Side-chain preferences of a minibinder against YaaA

The surface that this binder covers on the S4 domain-containing protein YaaA, from Erysipelotrichia, combines an N-terminal loop, nearby helices and the C-terminal end of the chain shown. It offers a mixture of hydrophobic side chains, charged groups and exposed backbone.

The target sequence is: MAEIHTEYIKLDQFLKLAGVIKTGGEAKLFIASNDVQVNGVHEDRRGRKLYPGDIVTVNGRKFSVG

The starting design, a helical minibinder of 89 residues, is: SEKELALRAAEAGRRLVEEKGPEELEDIVDAFFDGFFDHLEGAPYAVAMRLTVYAAHAVDEVIEAGLFETKEEFVEAVREKLEEIIDAQ

Predicted starting complex, target first:
Amino acid sequence: MAEIHTEYIKLDQFLKLAGVIKTGGEAKLFIASNDVQVNGVHEDRRGRKLYPGDIVTVNGRKFSVG
Amino acid sequence: SEKELALRAAEAGRRLVEEKGPEELEDIVDAFFDGFFDHLEGAPYAVAMRLTVYAAHAVDEVIEAGLFETKEEFVEAVREKLEEIIDAQ
């Protein structure tokens, strides 16, 4: 659907949803202290927009956004 | 229904914002989503993901429009926008 191109989740929200962090407040420290990548590229912004098909890698473990 | 679940999750977010009393917008958004996610505990992952995407979209649209003066108005606008987004699906 055309709407899928405008739908996204932010990196911090995704990490919470995936159970990697417990609260949004710990997101900045977690991202700063761990190896977090989006589509193979290091990411240090909690507000990075993630779209369906993106792959988040946390310390080598891959998570599909959708 | 997913709509009712989403609106109840948004209400949980509103309640956590009220309880924590954050003053900065980033902290308001964090508290809102903390409550939102807590309410979705136990929901199927695909449902929780979809509703979170809708809620994130709603939050960003409300912030972009800027038509609120208080945190209470912000969370109510988010709830209204979330309902609109779900109804449009």

All structures and outcomes here are computed, so each ranking reflects a predicted interface and no laboratory measurement. Each step applies mutations to the parent, the best design so far, and is compared with it. Mutated positions always belong to the binder.

Step 1, F37D+V53W, ranks lower than the starting design. It replaces an aromatic ring on helix 2 with an acid and puts a bulky indole on helix 3. Neither design can be placed reliably on the target, so contacts cannot explain the difference.

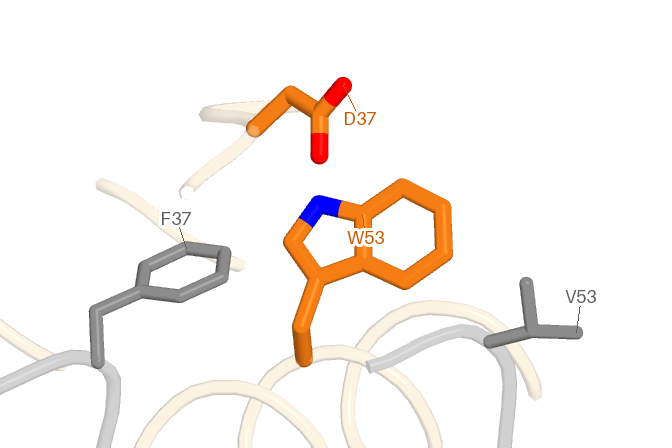
F37D+V53W with the parent superposed on the variant's pose, old side chains in gray and new ones in orange; target residues, blue in the close-ups, are too distant to appear here. These views use one predicted model apiece and draw its polar contacts as dashes; only those that persist from model to model count as bonds in the text.

In step 2, F37M+H57D lowers predicted affinity. Methionine keeps position 37 hydrophobic, while aspartate exchanges a ring on helix 3 for a short, charged group. The binding geometry remains uncertain.

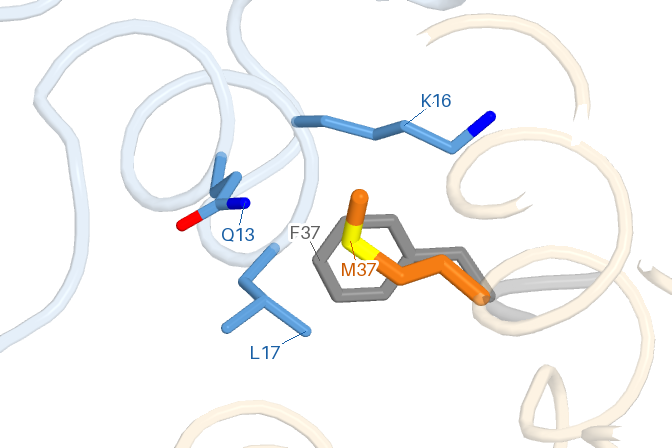
F37M beside target Q13, K16 and L17.

D60L+Q89R, in step 3, also ranks lower. Removing an acid from helix 3 and adding arginine at the C-terminus makes the binder less negative, but yields no dependable model of the complex.

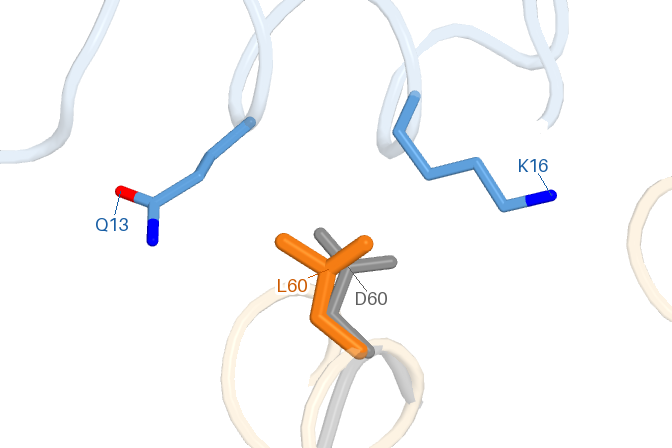
D60L with target Q13 and K16, the parent superposed on the variant's pose.

Step 4 introduces F37V+Y45N, and predicted affinity is lower. Helices 2 and 3 each lose an aromatic ring, though with the binder's placement unresolved, no particular contact can be blamed.

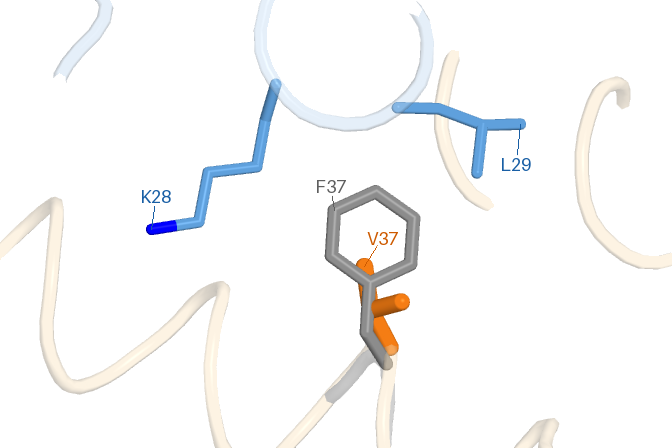
F37V with target K28 and L29, the parent overlaid on the variant's pose.

With D30L+Y54A, step 5 ranks below the parent. An acid on helix 2 becomes hydrophobic, and a tyrosine on helix 3 shrinks to a methyl side chain. The modelled interface is again too uncertain to interpret.

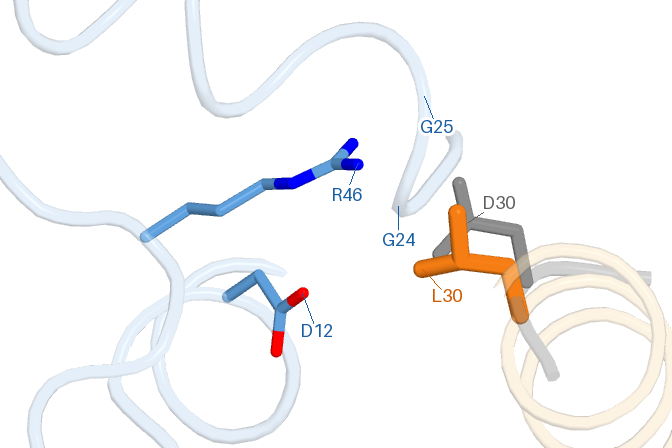
D30L near target D12, G24, G25 and R46.

In step 6, G13A+E26D gives lower predicted affinity. Alanine generally suits a helix better than glycine, and aspartate less well than glutamate, so the effects on helices 1 and 2 may oppose each other. No reliable contacts are available to explain the result.

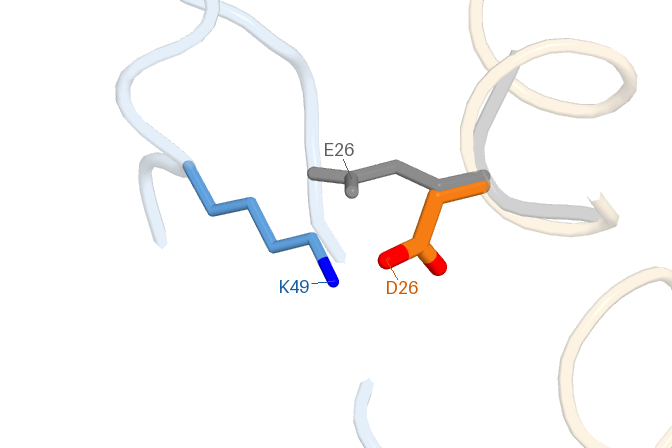
E26D and target K49, with the parent superposed on the variant's pose.

Step 7, E26K+Y45F, ranks lower. It reverses a charge on helix 2 and removes a hydroxyl from helix 3, and the binder still has no settled position on the target.

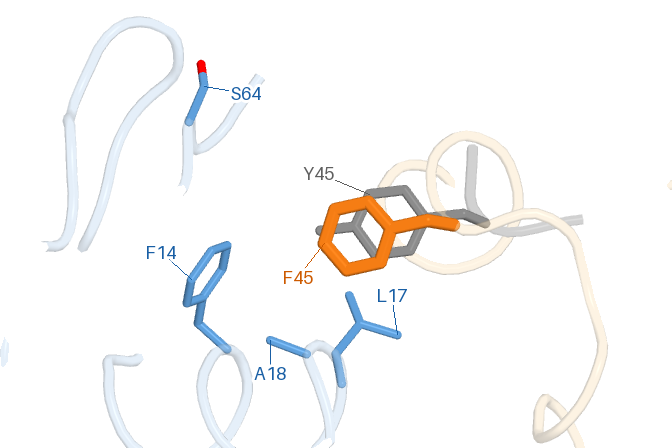
Y45F with target F14, L17, A18 and S64.

Predicted affinity falls with F33T+A88R in step 8. A small polar residue replaces a ring on helix 2, and helix 4 gains a long basic side chain. The predicted complex is too doubtful to show why.

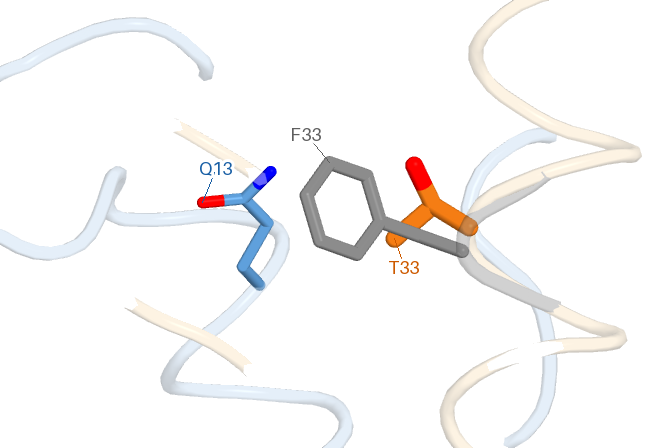
F33T beside target Q13.

Step 9 makes D60T+Q89M and ranks lower, leaving the starting design as the parent. Position 60 loses its charge and the C-terminal residue becomes more hydrophobic, without producing a well-defined interface.

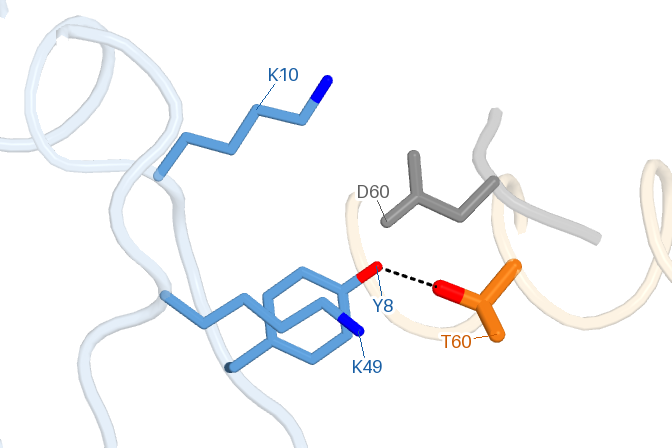
D60T near target Y8, K10 and K49.

In step 10, F33M+M49Y ranks far higher. The binder now has a credible position on the target, in which Y49 on helix 3 lies against target I9, L17, V65 and G66. These residues are dispersed in sequence but form one largely nonpolar patch, which a broad, rigid ring plausibly covers better than flexible methionine. M33 on helix 2 only grazes target Q13. The contacts suggest that Y49 matters more, but removing F33 may also help, and the two effects are not separated. Both mutations are carried forward.

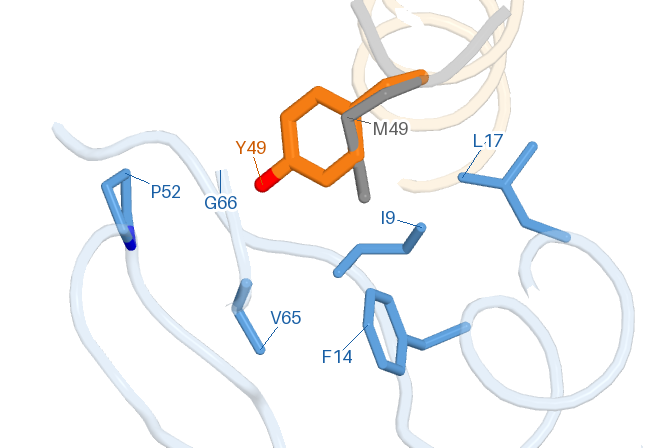
M49Y among target I9, F14, L17, P52, V65 and G66.

Step 11, V53A+H57S, gives much lower predicted affinity than this new parent. In the parent, both helix 3 residues meet the target's N-terminal loop: V53 rests on target E7, while H57 contacts target I4 and Y8 and hydrogen bonds to the backbone of T6 and Y8. The smaller replacements merely brush target T6 and Y8. Although binder T52 gains a contact with target Q13, binder F37, Y54 and D60 lose their packing against target Q13, I4 and Y8, respectively. The shortened side chains probably cannot reach far enough to hold the loop, and the parent is retained.

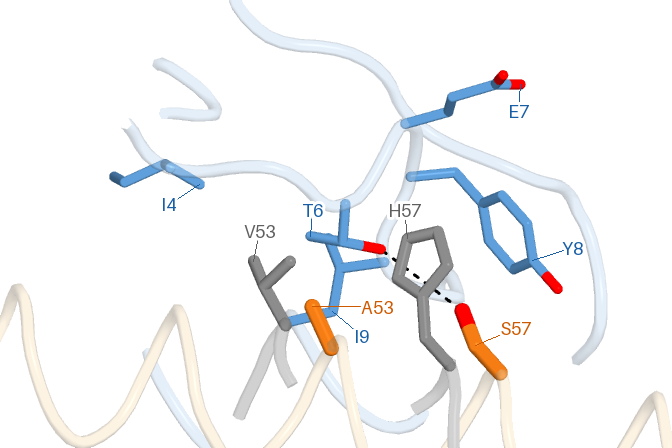
V53A+H57S along target I4, T6, E7, Y8 and I9.

T52H+A88V ranks higher in step 12 and becomes the parent. On helix 3, T52 contacts target I9, whereas the larger H52 reaches both I9 and L17 and makes a backbone hydrogen bond with target Q13. On helix 4, V88 meets the same target residues as alanine, A2 and E3, but offers more nonpolar surface. Binder V53 and A56 gain contacts with target Y8, and binder Q89 with target I4, while F37 loses target Q13 and Y49 loses target L17. Fuller packing along the N-terminal loop may account for the gain, which cannot be assigned to either mutation alone.

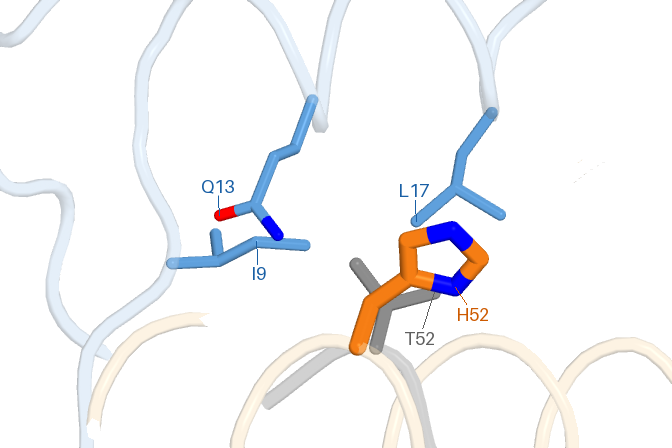
T52H with target I9, Q13 and L17.

In step 13, H57L+E84D sharply lowers predicted affinity, and the binder can no longer be placed with confidence. Leucine retains bulk, but its side chain cannot make the hydrogen bonds that H57 forms with the backbone of target T6 and Y8. Since E84 on helix 4 has only marginal contact with target A2, losing histidine is the likelier cause.

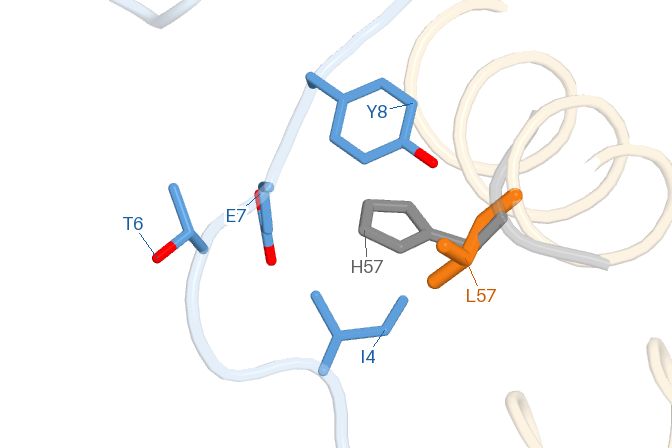
H57L with target I4, T6, E7 and Y8, the variant superposed on the parent's pose.

Step 14, F37E+H52S, ranks far lower. The parent's F37 lies against target K16 and L17, and its H52 against target I9 and L17, while the variant has no trustworthy interface. Glutamate could in principle pair with the lysine, but removing both rings around target L17 may cost more than such a pairing would return.

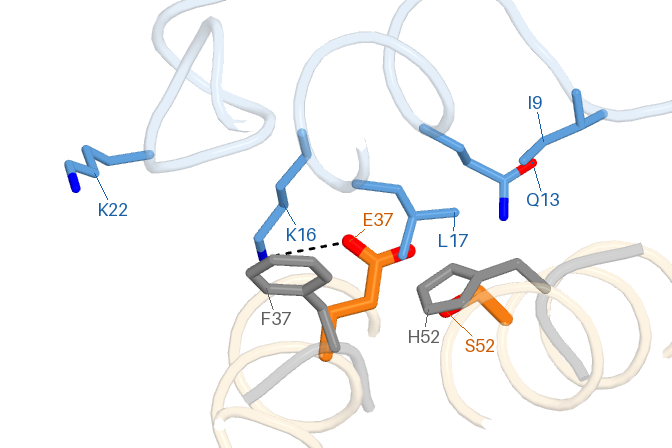
F37E+H52S near target I9, Q13, K16, L17 and K22.

Predicted affinity is also far lower for F37Y+Q89F in step 15. The parent's contacts, F37 with target K16 and L17 and Q89 with target I4, give way to an uncertain arrangement. The added hydroxyl may fit poorly, or the terminal ring may disturb packing near the target's loop, but the contacts do not clearly explain so large a drop.

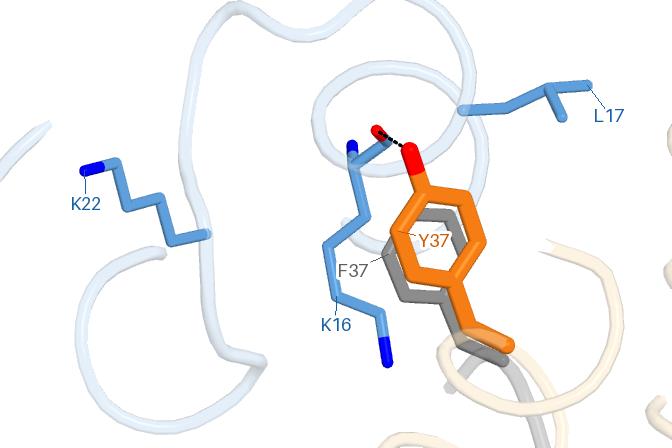
F37Y beside target K16, L17 and K22.

With Y49S+E84L, step 16 falls far below the parent. Serine is too small to span target I9, V65 and G66 as Y49 does, and the complex loses its defined geometry. Position 84 is peripheral, just reaching target A2, so the result points to a need for the ring at 49 without isolating it.

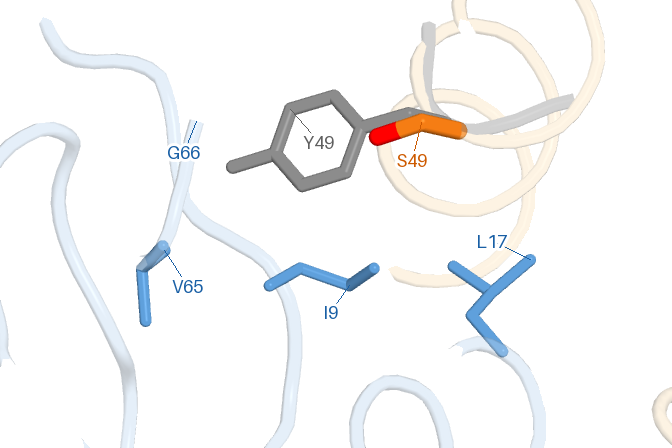
Y49S with target I9, L17, V65 and G66, the variant overlaid on the parent's pose.

Step 17, D34Q+Y49Q, ranks far lower. In the parent, D34 on helix 2 forms a salt bridge with target K16, touches target T23 and hydrogen bonds to the backbone of target G24. Glutamine can hydrogen bond but lacks the charge, and at position 49 it offers length without an aromatic face for the nonpolar patch. Either loss could explain why the variant has no reliable placement.

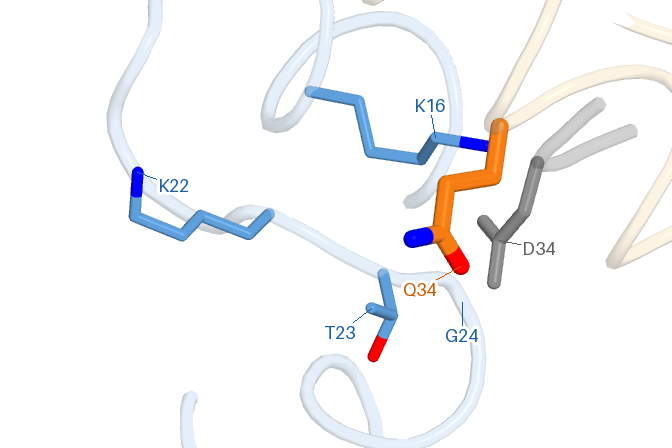
D34Q near target K16, K22, T23 and G24.

In step 18, F37Q+H52T raises predicted affinity and is kept. Where F37 lies against target K16 and L17, Q37 retains the K16 contact and adds a hydrogen bond to the backbone of target Q13. Position 52 returns to threonine and contacts only target I9. Along helix 2, the salt bridge to target K16 passes from D34 to D38, with D34 now packing against that lysine. Binder M33 exchanges a backbone hydrogen bond with target K16 for packing against target Q13, and binder D30 loses contact with target G24.

Histidine at 52 is therefore dispensable in this setting. The contrast with F37E+H52S is instructive: glutamine can donate a hydrogen bond to a backbone carbonyl, which charged glutamate cannot, and threonine has a methyl group for packing that serine lacks. Either difference, or both, may separate the two outcomes.

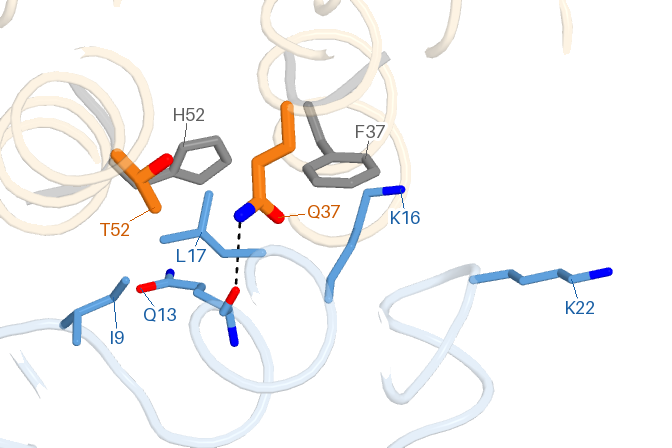
F37Q+H52T with target I9, Q13, K16, L17 and K22.

The design from step 18 is the best of the series and ranks far above the start, from which it differs by F33M+F37Q+M49Y+A88V. Its interface is predicted with confidence, and its sequence is: SEKELALRAAEAGRRLVEEKGPEELEDIVDAFMDGFQDHLEGAPYAVAYRLTVYAAHAVDEVIEAGLFETKEEFVEAVREKLEEIIDVQ

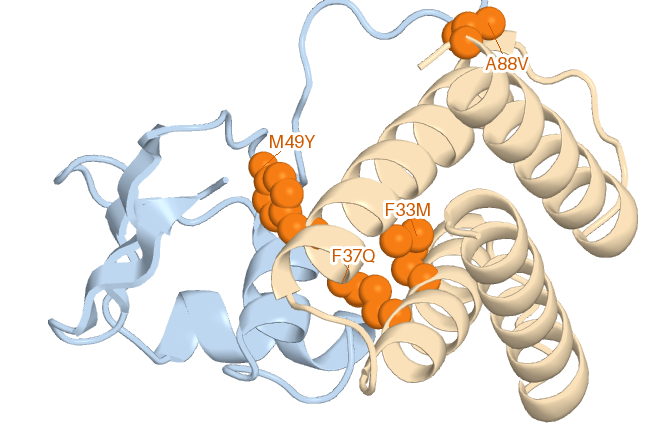
The whole final complex, with the target in pale blue, the binder in pale orange and side chains that differ from the start as orange spheres.

The predictions favor a binder whose helix 3 covers the target's nonpolar patch and holds its N-terminal loop. Position 49 is best served by a large aromatic residue, here tyrosine, against target I9, L17, V65 and G66, flanked by binder Y45 and T52. Position 57 favors histidine, which can both pack against target I4 and Y8 and hydrogen bond to the loop's backbone. Binder V53, Y54, I85 and V88 extend the packing along that loop, while binder D60 hydrogen bonds to target Y8 and pairs with target K10.

On helix 2, the favored surface is more polar: a neutral amide at 37 for the backbone of target Q13, and acids at 34 and 38 around target K16 and G24. Binder E26 and D30 pair with target R46, although D30 also sits near the like charge of target D12. Because mutations come in pairs, these individual preferences remain inferences. The predictions argue against small or nonaromatic polar residues at 49, shrinking 53 and 57 together, a purely hydrophobic side chain at 57 and, less certainly, glutamate or tyrosine at 37 or loss of the charge at 34.